The binder covers a target surface made of an exposed strand edge and an adjoining hydrophobic patch, bordered by charged and polar side chains. The target is a LytTR family transcriptional regulator from Flavobacteriaceae, or possibly one domain of it. Every structure and effect described here is a model's prediction, unverified by experiment.

Target sequence: MLENLNVNDQNVSKIAFPTMEGFELIHSNLILYCKAESNYCCVKRIDGITKMATKTLKYVEDILPSTFLRIHKSYVINLNFVVRYHKANKEVELTNGEKLPVSFRKEEEFINVILQNH

Starting binder: DEEEKAFALYKGDIIILTERRMEYLRNLFKQALEELKNDGEVSEEEVASYAKAMEEVYRRLERIYDKNKRQ

The predicted pose of the binder on its target:
């Protein structure tokens, strides 16, 4: 089913993030989430390294593939790395153990997405 | 899919970690790691950093999956 999309996924899987020195190419499957920082955003890699993109979270959200979802004013996460949604605390747990807030306005959409696509 | 839904509603939390999802993530990591190894702009040290992180992530997921499968 999904294995036959590797060629097309290769073209979509590399994301060019504007940085202070130009562009940085990061494979989307290596991005855990993006976090808003003032007018810039931090791109969190699965190896724990953070890269600074010189664009807003909104800009970054728009260039990411559909495997990413905005869950909070400050966070866009990679749905591939969701493990558990902690409903009492309204926090999503990712593969690295981090827990990120899901805003009240995004909760219903988020729950529907993870139940439908996982 | 019914197993995934049932697992997702356990104890008020939603858990989406299944055998099929574990295999998907394993293949996703393998593909990404191979692309990194073939990328001339990525150092061997950076490739090793990713590989270590992927292994730790996978071991964590296996522990979570095994714990919840028994319940």
């Amino acid at each position: 089913m999904l294995e036959n999309l590797n060629v097309n996924d290769q073209n979509v899987s590399k994301i060019a993030f504007p940085t202070m020195e130009g562009f940085e190419l990061i494979h989307s499957n290596l991005i855990l989430y993006c976090k808003a920082e003032s007018n810039y955003c931090c791109v969190k890699r699965i190896d724990g390294i953070t890269k600074m993109a010189t664009k807003t979270l909104k800009y970054v959200e728009d260039i990411l593939p559909s495997t990413f979802l905005r869950i909070h004013k400050s966070y866009v996460i990679n749905l591939n790395f969701v493990v558990r949604y902690h409903k009492a605390n309204k926090e999503v747990e990712l593969t690295n153990g981090e827990k990120l807030p899901v805003s009240f306005r995004k909760e219903e959409e988020f729950i529907n997405v993870i139940l439908q696509n996982h | 899919d019914e197993e995934e839904k049932a697992f997702a509603l356990y104890k008020g939390d939603i858990i989406i970690l299944t055998e099929r999802r574990m295999e998907y993530l394993r293949n996703l990591f393998k593909q990404a790691l191979e692309e990194l190894k073939n990328d001339g702009e990525v150092s061997e040290e950076e490739v090793a950093s990713y590989a270590k992180a992927m292994e730790e992530v996978y071991r964590r997921l296996e522990r979570i999956y095994d714990k919840n499968k028994r319940q």

The binder is a 71-residue, three-helix minibinder. In the loop after helix 1, its I14 and I16 form backbone hydrogen bonds with target Y85 and V83. Helices 2 and 3 lie over target L30, I46 and F81. Substitutions are always in the binder, and each design is built on and compared with the current lead, initially the starting binder.

We begin with K67E, in helix 3, and the prediction is that binding goes up. Neither lysine nor glutamate touches the target steadily, and binder D13 actually loses its salt bridge to target R84. The charge reversal may act at longer range or within the binder, but the contacts do not explain the gain. K67E becomes the current lead.

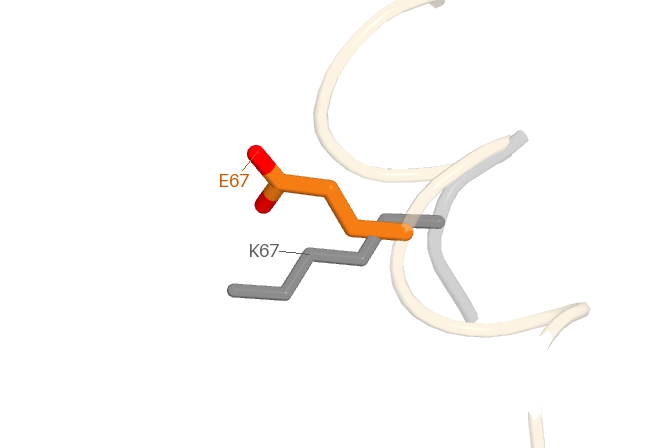
K67E, with no target residue near enough to draw; close-ups show the old side chain in gray, the new one in orange and target residues in blue. These views use one predicted model apiece and draw its polar contacts as dashes; the text follows the consensus of the predictions, so the two can differ.

The D13S/Y24I variant's affinity is estimated to be lower than that of the current lead. In the loop, D13 packs against target R84 and H86 and hydrogen-bonds to H86 and the K87 backbone, whereas serine only grazes Y85 and H86. In helix 2, isoleucine cannot make the hydrogen bond from Y24 to target N80. Either loss could be responsible, and the pair is dropped.

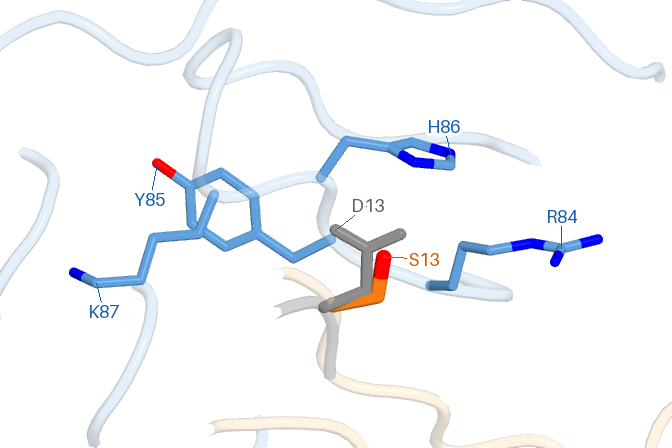
D13S beside target R84, Y85, H86 and K87.

Following F7L/G12A, predicted binding is essentially unaltered. F7, in helix 1, rests on target L115, a contact the smaller leucine gives up. Loop position 12 just brushes target K87 as either glycine or alanine. Both positions seem peripheral, although new contacts elsewhere could mask a cost. The lead stays.

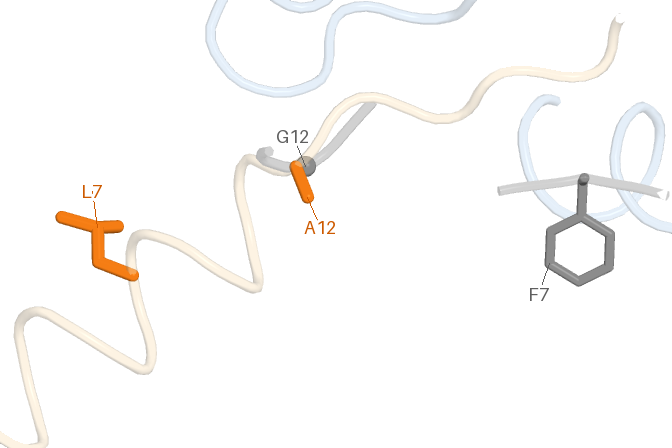
F7L/G12A, with the old binder laid onto the new pose and no target residue in range.

Modelled binding under A53N is severely impaired. The alanine, in helix 3, sits against target D47, while asparagine finds no steady partner. The pose shifts, and the salt bridges from binder D39 to target K14 and from binder E46 to target R45 break. A larger, polar side chain probably cannot fit where the helix lies this close. Alanine stays.

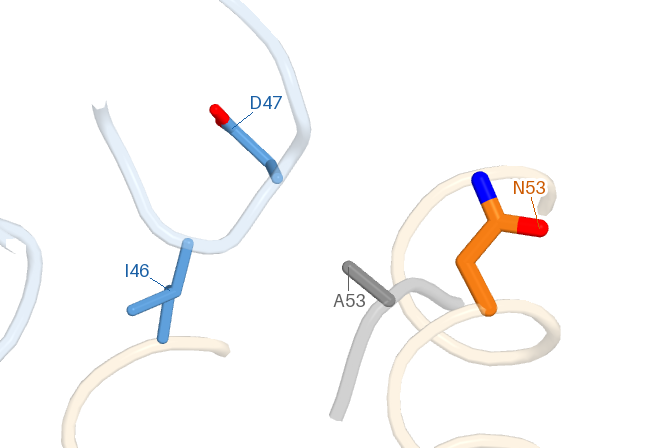
A53N next to target I46 and D47.

For D13Y, the computed call is that binding goes down. Tyrosine makes only glancing contact with target Y85, H86 and K87, and the aspartate's hydrogen bonds disappear. Serine lost them too, but this design changes position 13 alone. It suggests that a short carboxylate suits these polar and basic neighbors, so D13 is retained.

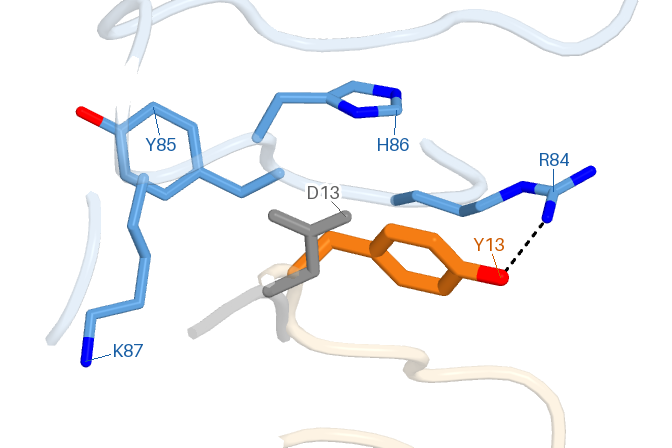
D13Y alongside target R84, Y85, H86 and K87.

The L28V/N68Y variant is estimated to bind more weakly than the current lead. From helix 2, L28 reaches target N11, N29, N80 and F81; the shorter valine reaches only N29. Near the binder's end, N68 skims target R84, and tyrosine makes no lasting contact. Lost leucine packing is a plausible cause, though the effects cannot be separated. Neither substitution is kept.

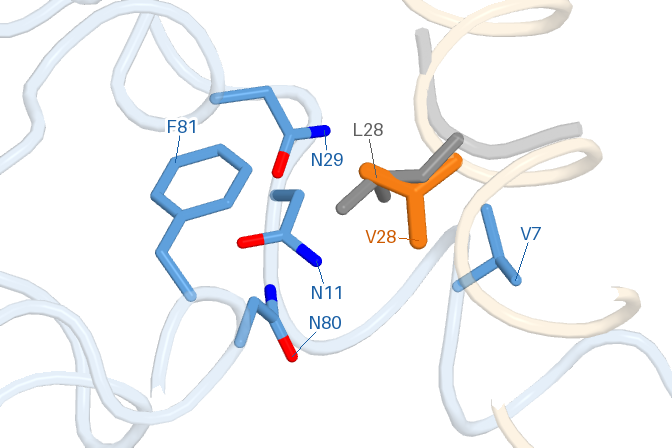
L28V among target V7, N11, N29, N80 and F81.

Following Y50F, binding is predicted to be reduced. Y50, in helix 3, packs against target L30, R45, I46 and D47 and hydrogen-bonds to R45. Phenylalanine keeps most of that packing but loses both the hydrogen bond and the I46 contact. Since only a hydroxyl is removed, that group probably helps seat the ring on this partly polar surface. Tyrosine stays.

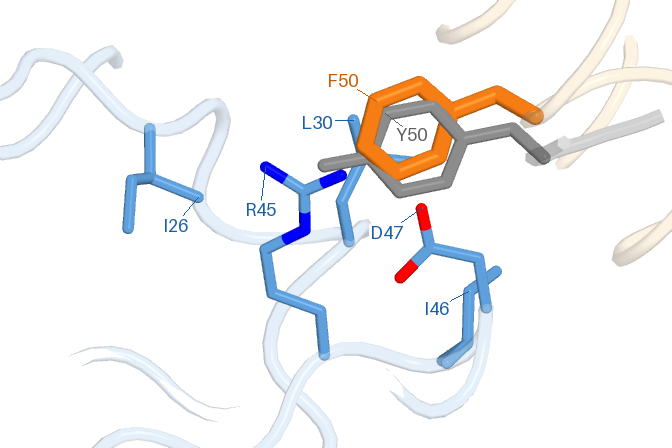
Y50F with target I26, L30, R45, I46 and D47.

Expected binding under I64M is preserved. Both side chains pack on target V83 from helix 3, suggesting that this contact accepts a branched or a flexible hydrophobic residue. With no clear gain, the lead keeps isoleucine.

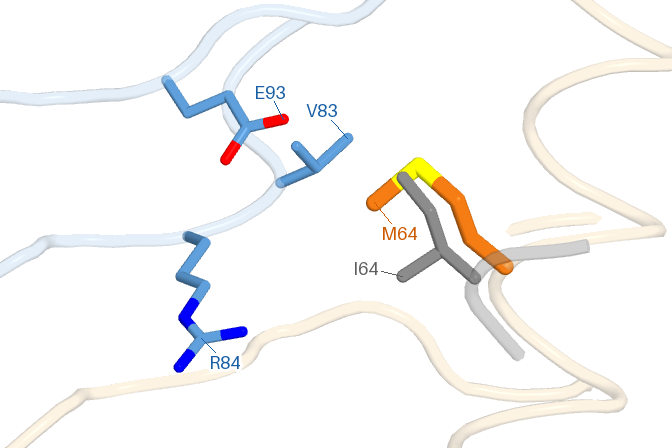
I64M near target V83, R84 and E93.

The prediction for L17V is that binding goes up. This loop position follows the stretch that pairs with the target strand. Leucine hardly meets target V83, whereas valine packs against it. Binder R21 and R60 also gain hydrogen bonds to the backbone of target V82 and T95, respectively, though both bonds have appeared before without benefit. A compact, beta-branched residue may let the loop settle more snugly. L17V joins K67E in the current lead.

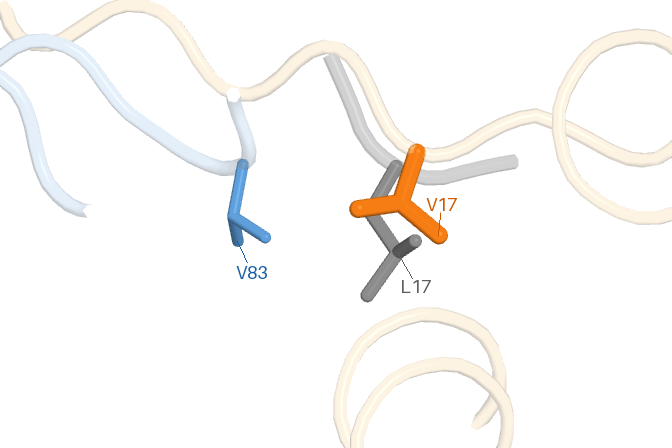
L17V beside target V83.

The Y50R/N68D variant's estimated affinity is far below that of the current lead. Arginine abandons the tyrosine's contacts with target L30, R45 and I46, instead touching I49 and hydrogen-bonding to the D47 backbone. D68 has no steady partner. The pose shifts, and helix 2 loses packing on target F81 and L30. Given Y50F, position 50 is the likelier cause, but N68D may contribute. The pair is discarded.

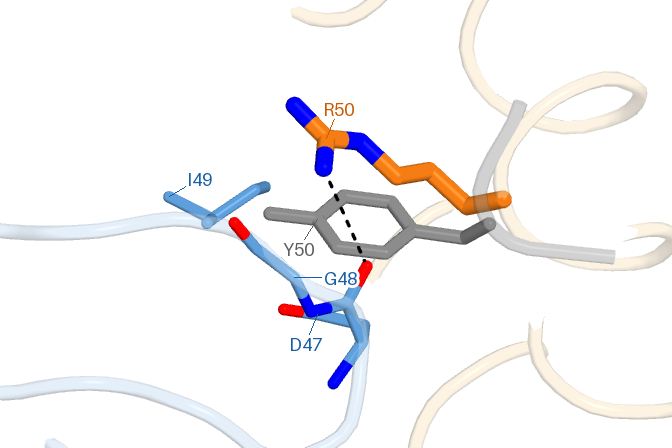
Y50R with target D47, G48 and I49, the old binder laid onto the new pose.

Following V17Y, modelled binding is reduced. Tyrosine still packs on target V83, so the contacts alone do not account for the drop. Valine now outperforms both leucine and tyrosine, which suggests that bulk is unwelcome here. The lead keeps V17.

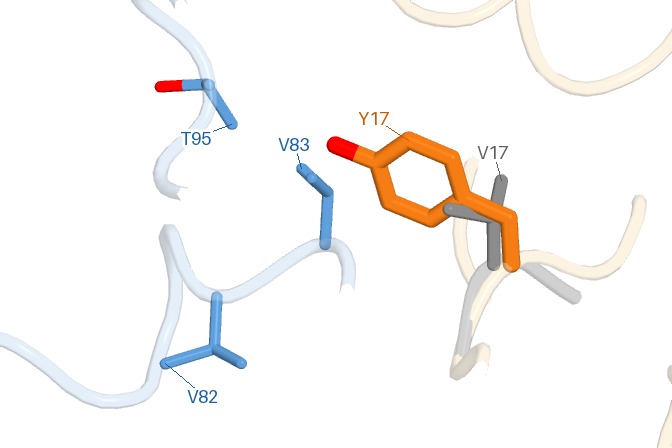
V17Y near target V82, V83 and T95.

Binding under E35Y is predicted to be impaired. Glutamate, in helix 2, lies against target H27, and tyrosine touches both H27 and K14. The extra contact does not pay, perhaps because an acid suits the neighborhood of a lysine and a histidine better than a ring does. E35 remains.

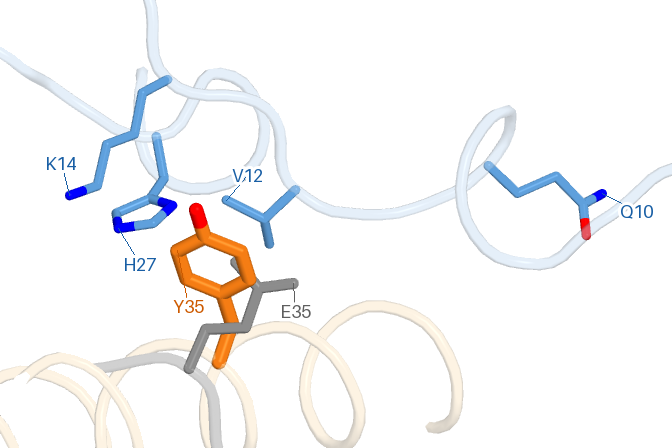
E35Y facing target Q10, V12, K14 and H27.

For V57L, the computed call is that binding stays flat. From helix 3, valine touches target T95, and leucine extends to I46 and N96 as well. Meanwhile binder F29 loses contact with target I46, so packing may simply be redistributed. The lead is unchanged.

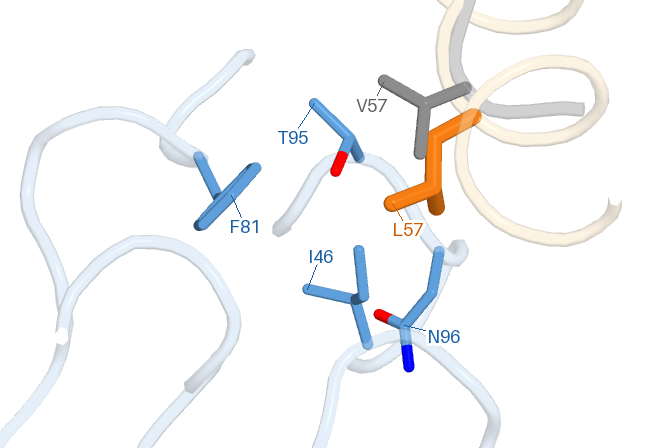
V57L among target I46, F81, T95 and N96.

The A32M variant's affinity is estimated to be close to that of the current lead. Alanine, in helix 2, rests on target L30, and methionine adds V12, H27 and N29. However, binder F29 and A53 lose target I46, while binder M54 gains it. There appears to be room for a longer side chain but no net reward, and alanine stays.

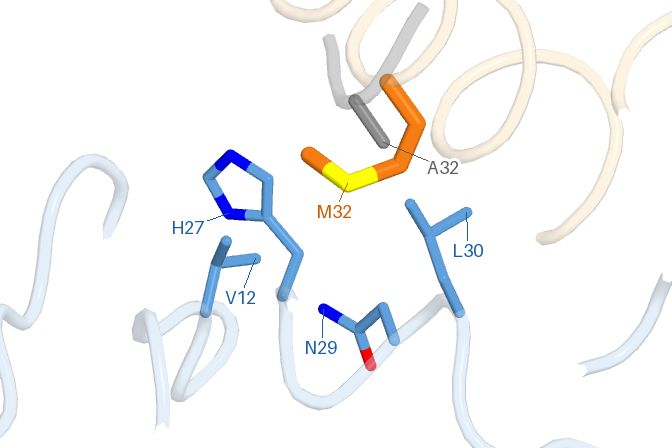
A32M against target V12, H27, N29 and L30.

Following E4T/R60Y, predicted binding is enhanced. Position 4, in helix 1, has no steady target contact before or after. In helix 3, R60 forms a salt bridge with target E93, packs on T95 and hydrogen-bonds to its backbone. Tyrosine instead lays its ring across V83, T95 and G97 while hydrogen-bonding to E93. Broader packing with a polar link retained is the likely explanation, although no design isolates R60Y. Both substitutions enter the current lead.

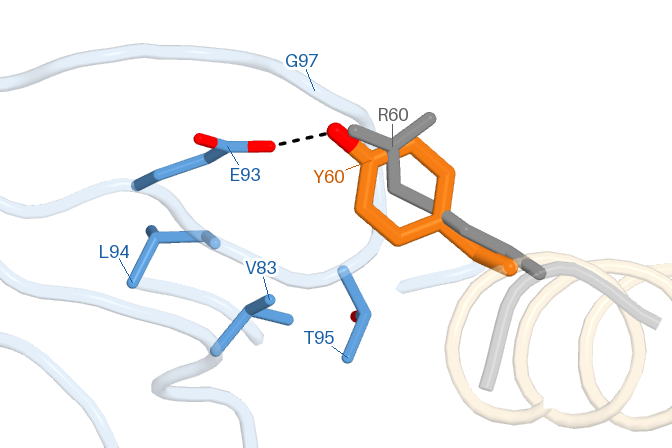
R60Y with target V83, E93, L94, T95 and G97.

Modelled binding under S49R is preserved. Serine, in helix 3, hydrogen-bonds to target D47. Arginine forms a salt bridge there and packs on D47 and I49, but also brings its positive charge close to target R45. Attraction and repulsion may roughly cancel, and serine is kept.

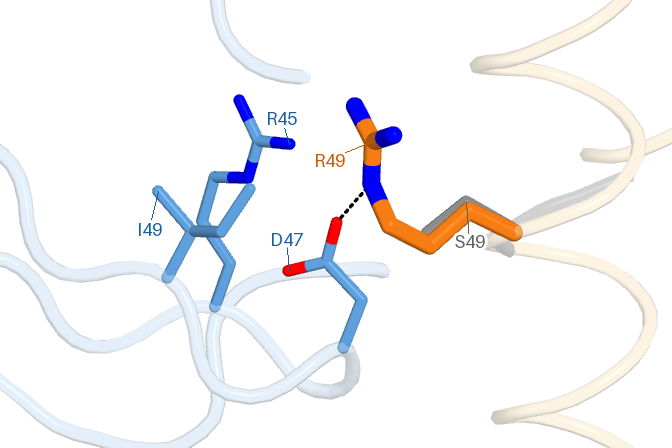
S49R near target R45, D47 and I49.

The best design overall carries E4T/L17V/R60Y/K67E. It is predicted to bind far better than the starting binder, and its interface is modelled with confidence.

Final binder: DEETKAFALYKGDIIIVTERRMEYLRNLFKQALEELKNDGEVSEEEVASYAKAMEEVYRYLERIYDENKRQ

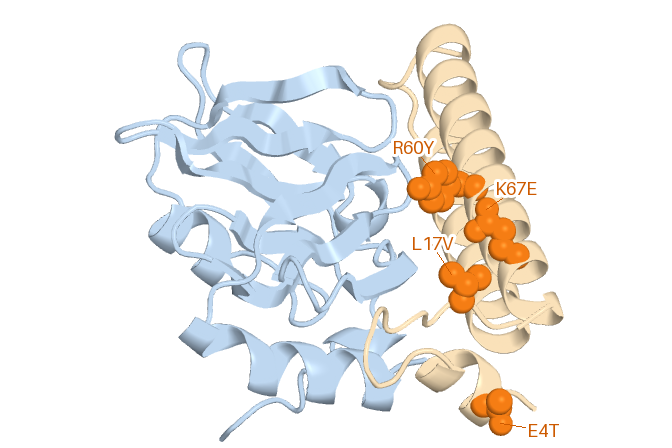
The final complex, with the target in pale blue, the binder in pale orange and the side chains that differ from the start as orange spheres.

What does this target want? Along its strand edge, the predictions favor backbone pairing through binder I14 and I16, flanked by aspartate at 13 and a compact valine at 17. Over the hydrophobic patch, the best model uses binder L25 and F29 on target F81, and L36 on target L30. In helix 3, the predictions favor tyrosine at 50, with both ring and hydroxyl, and a small alanine at 53. They probably also favor tyrosine at 60, covering target V83 and T95 and reaching E93. Around the rim, binder E35, D39 and E46 supply acidic partners for target H27, K14 and R45, and glutamate is preferred to lysine at binder position 67 despite making no steady contact.

The predictions argue against replacing Y50, putting asparagine at 53, placing tyrosine at 13, 17 or 35 and, less certainly, shortening L28. Binder positions 32, 49, 57 and 64 tolerate the alternatives tried, but touching more of the target does not by itself improve predicted binding.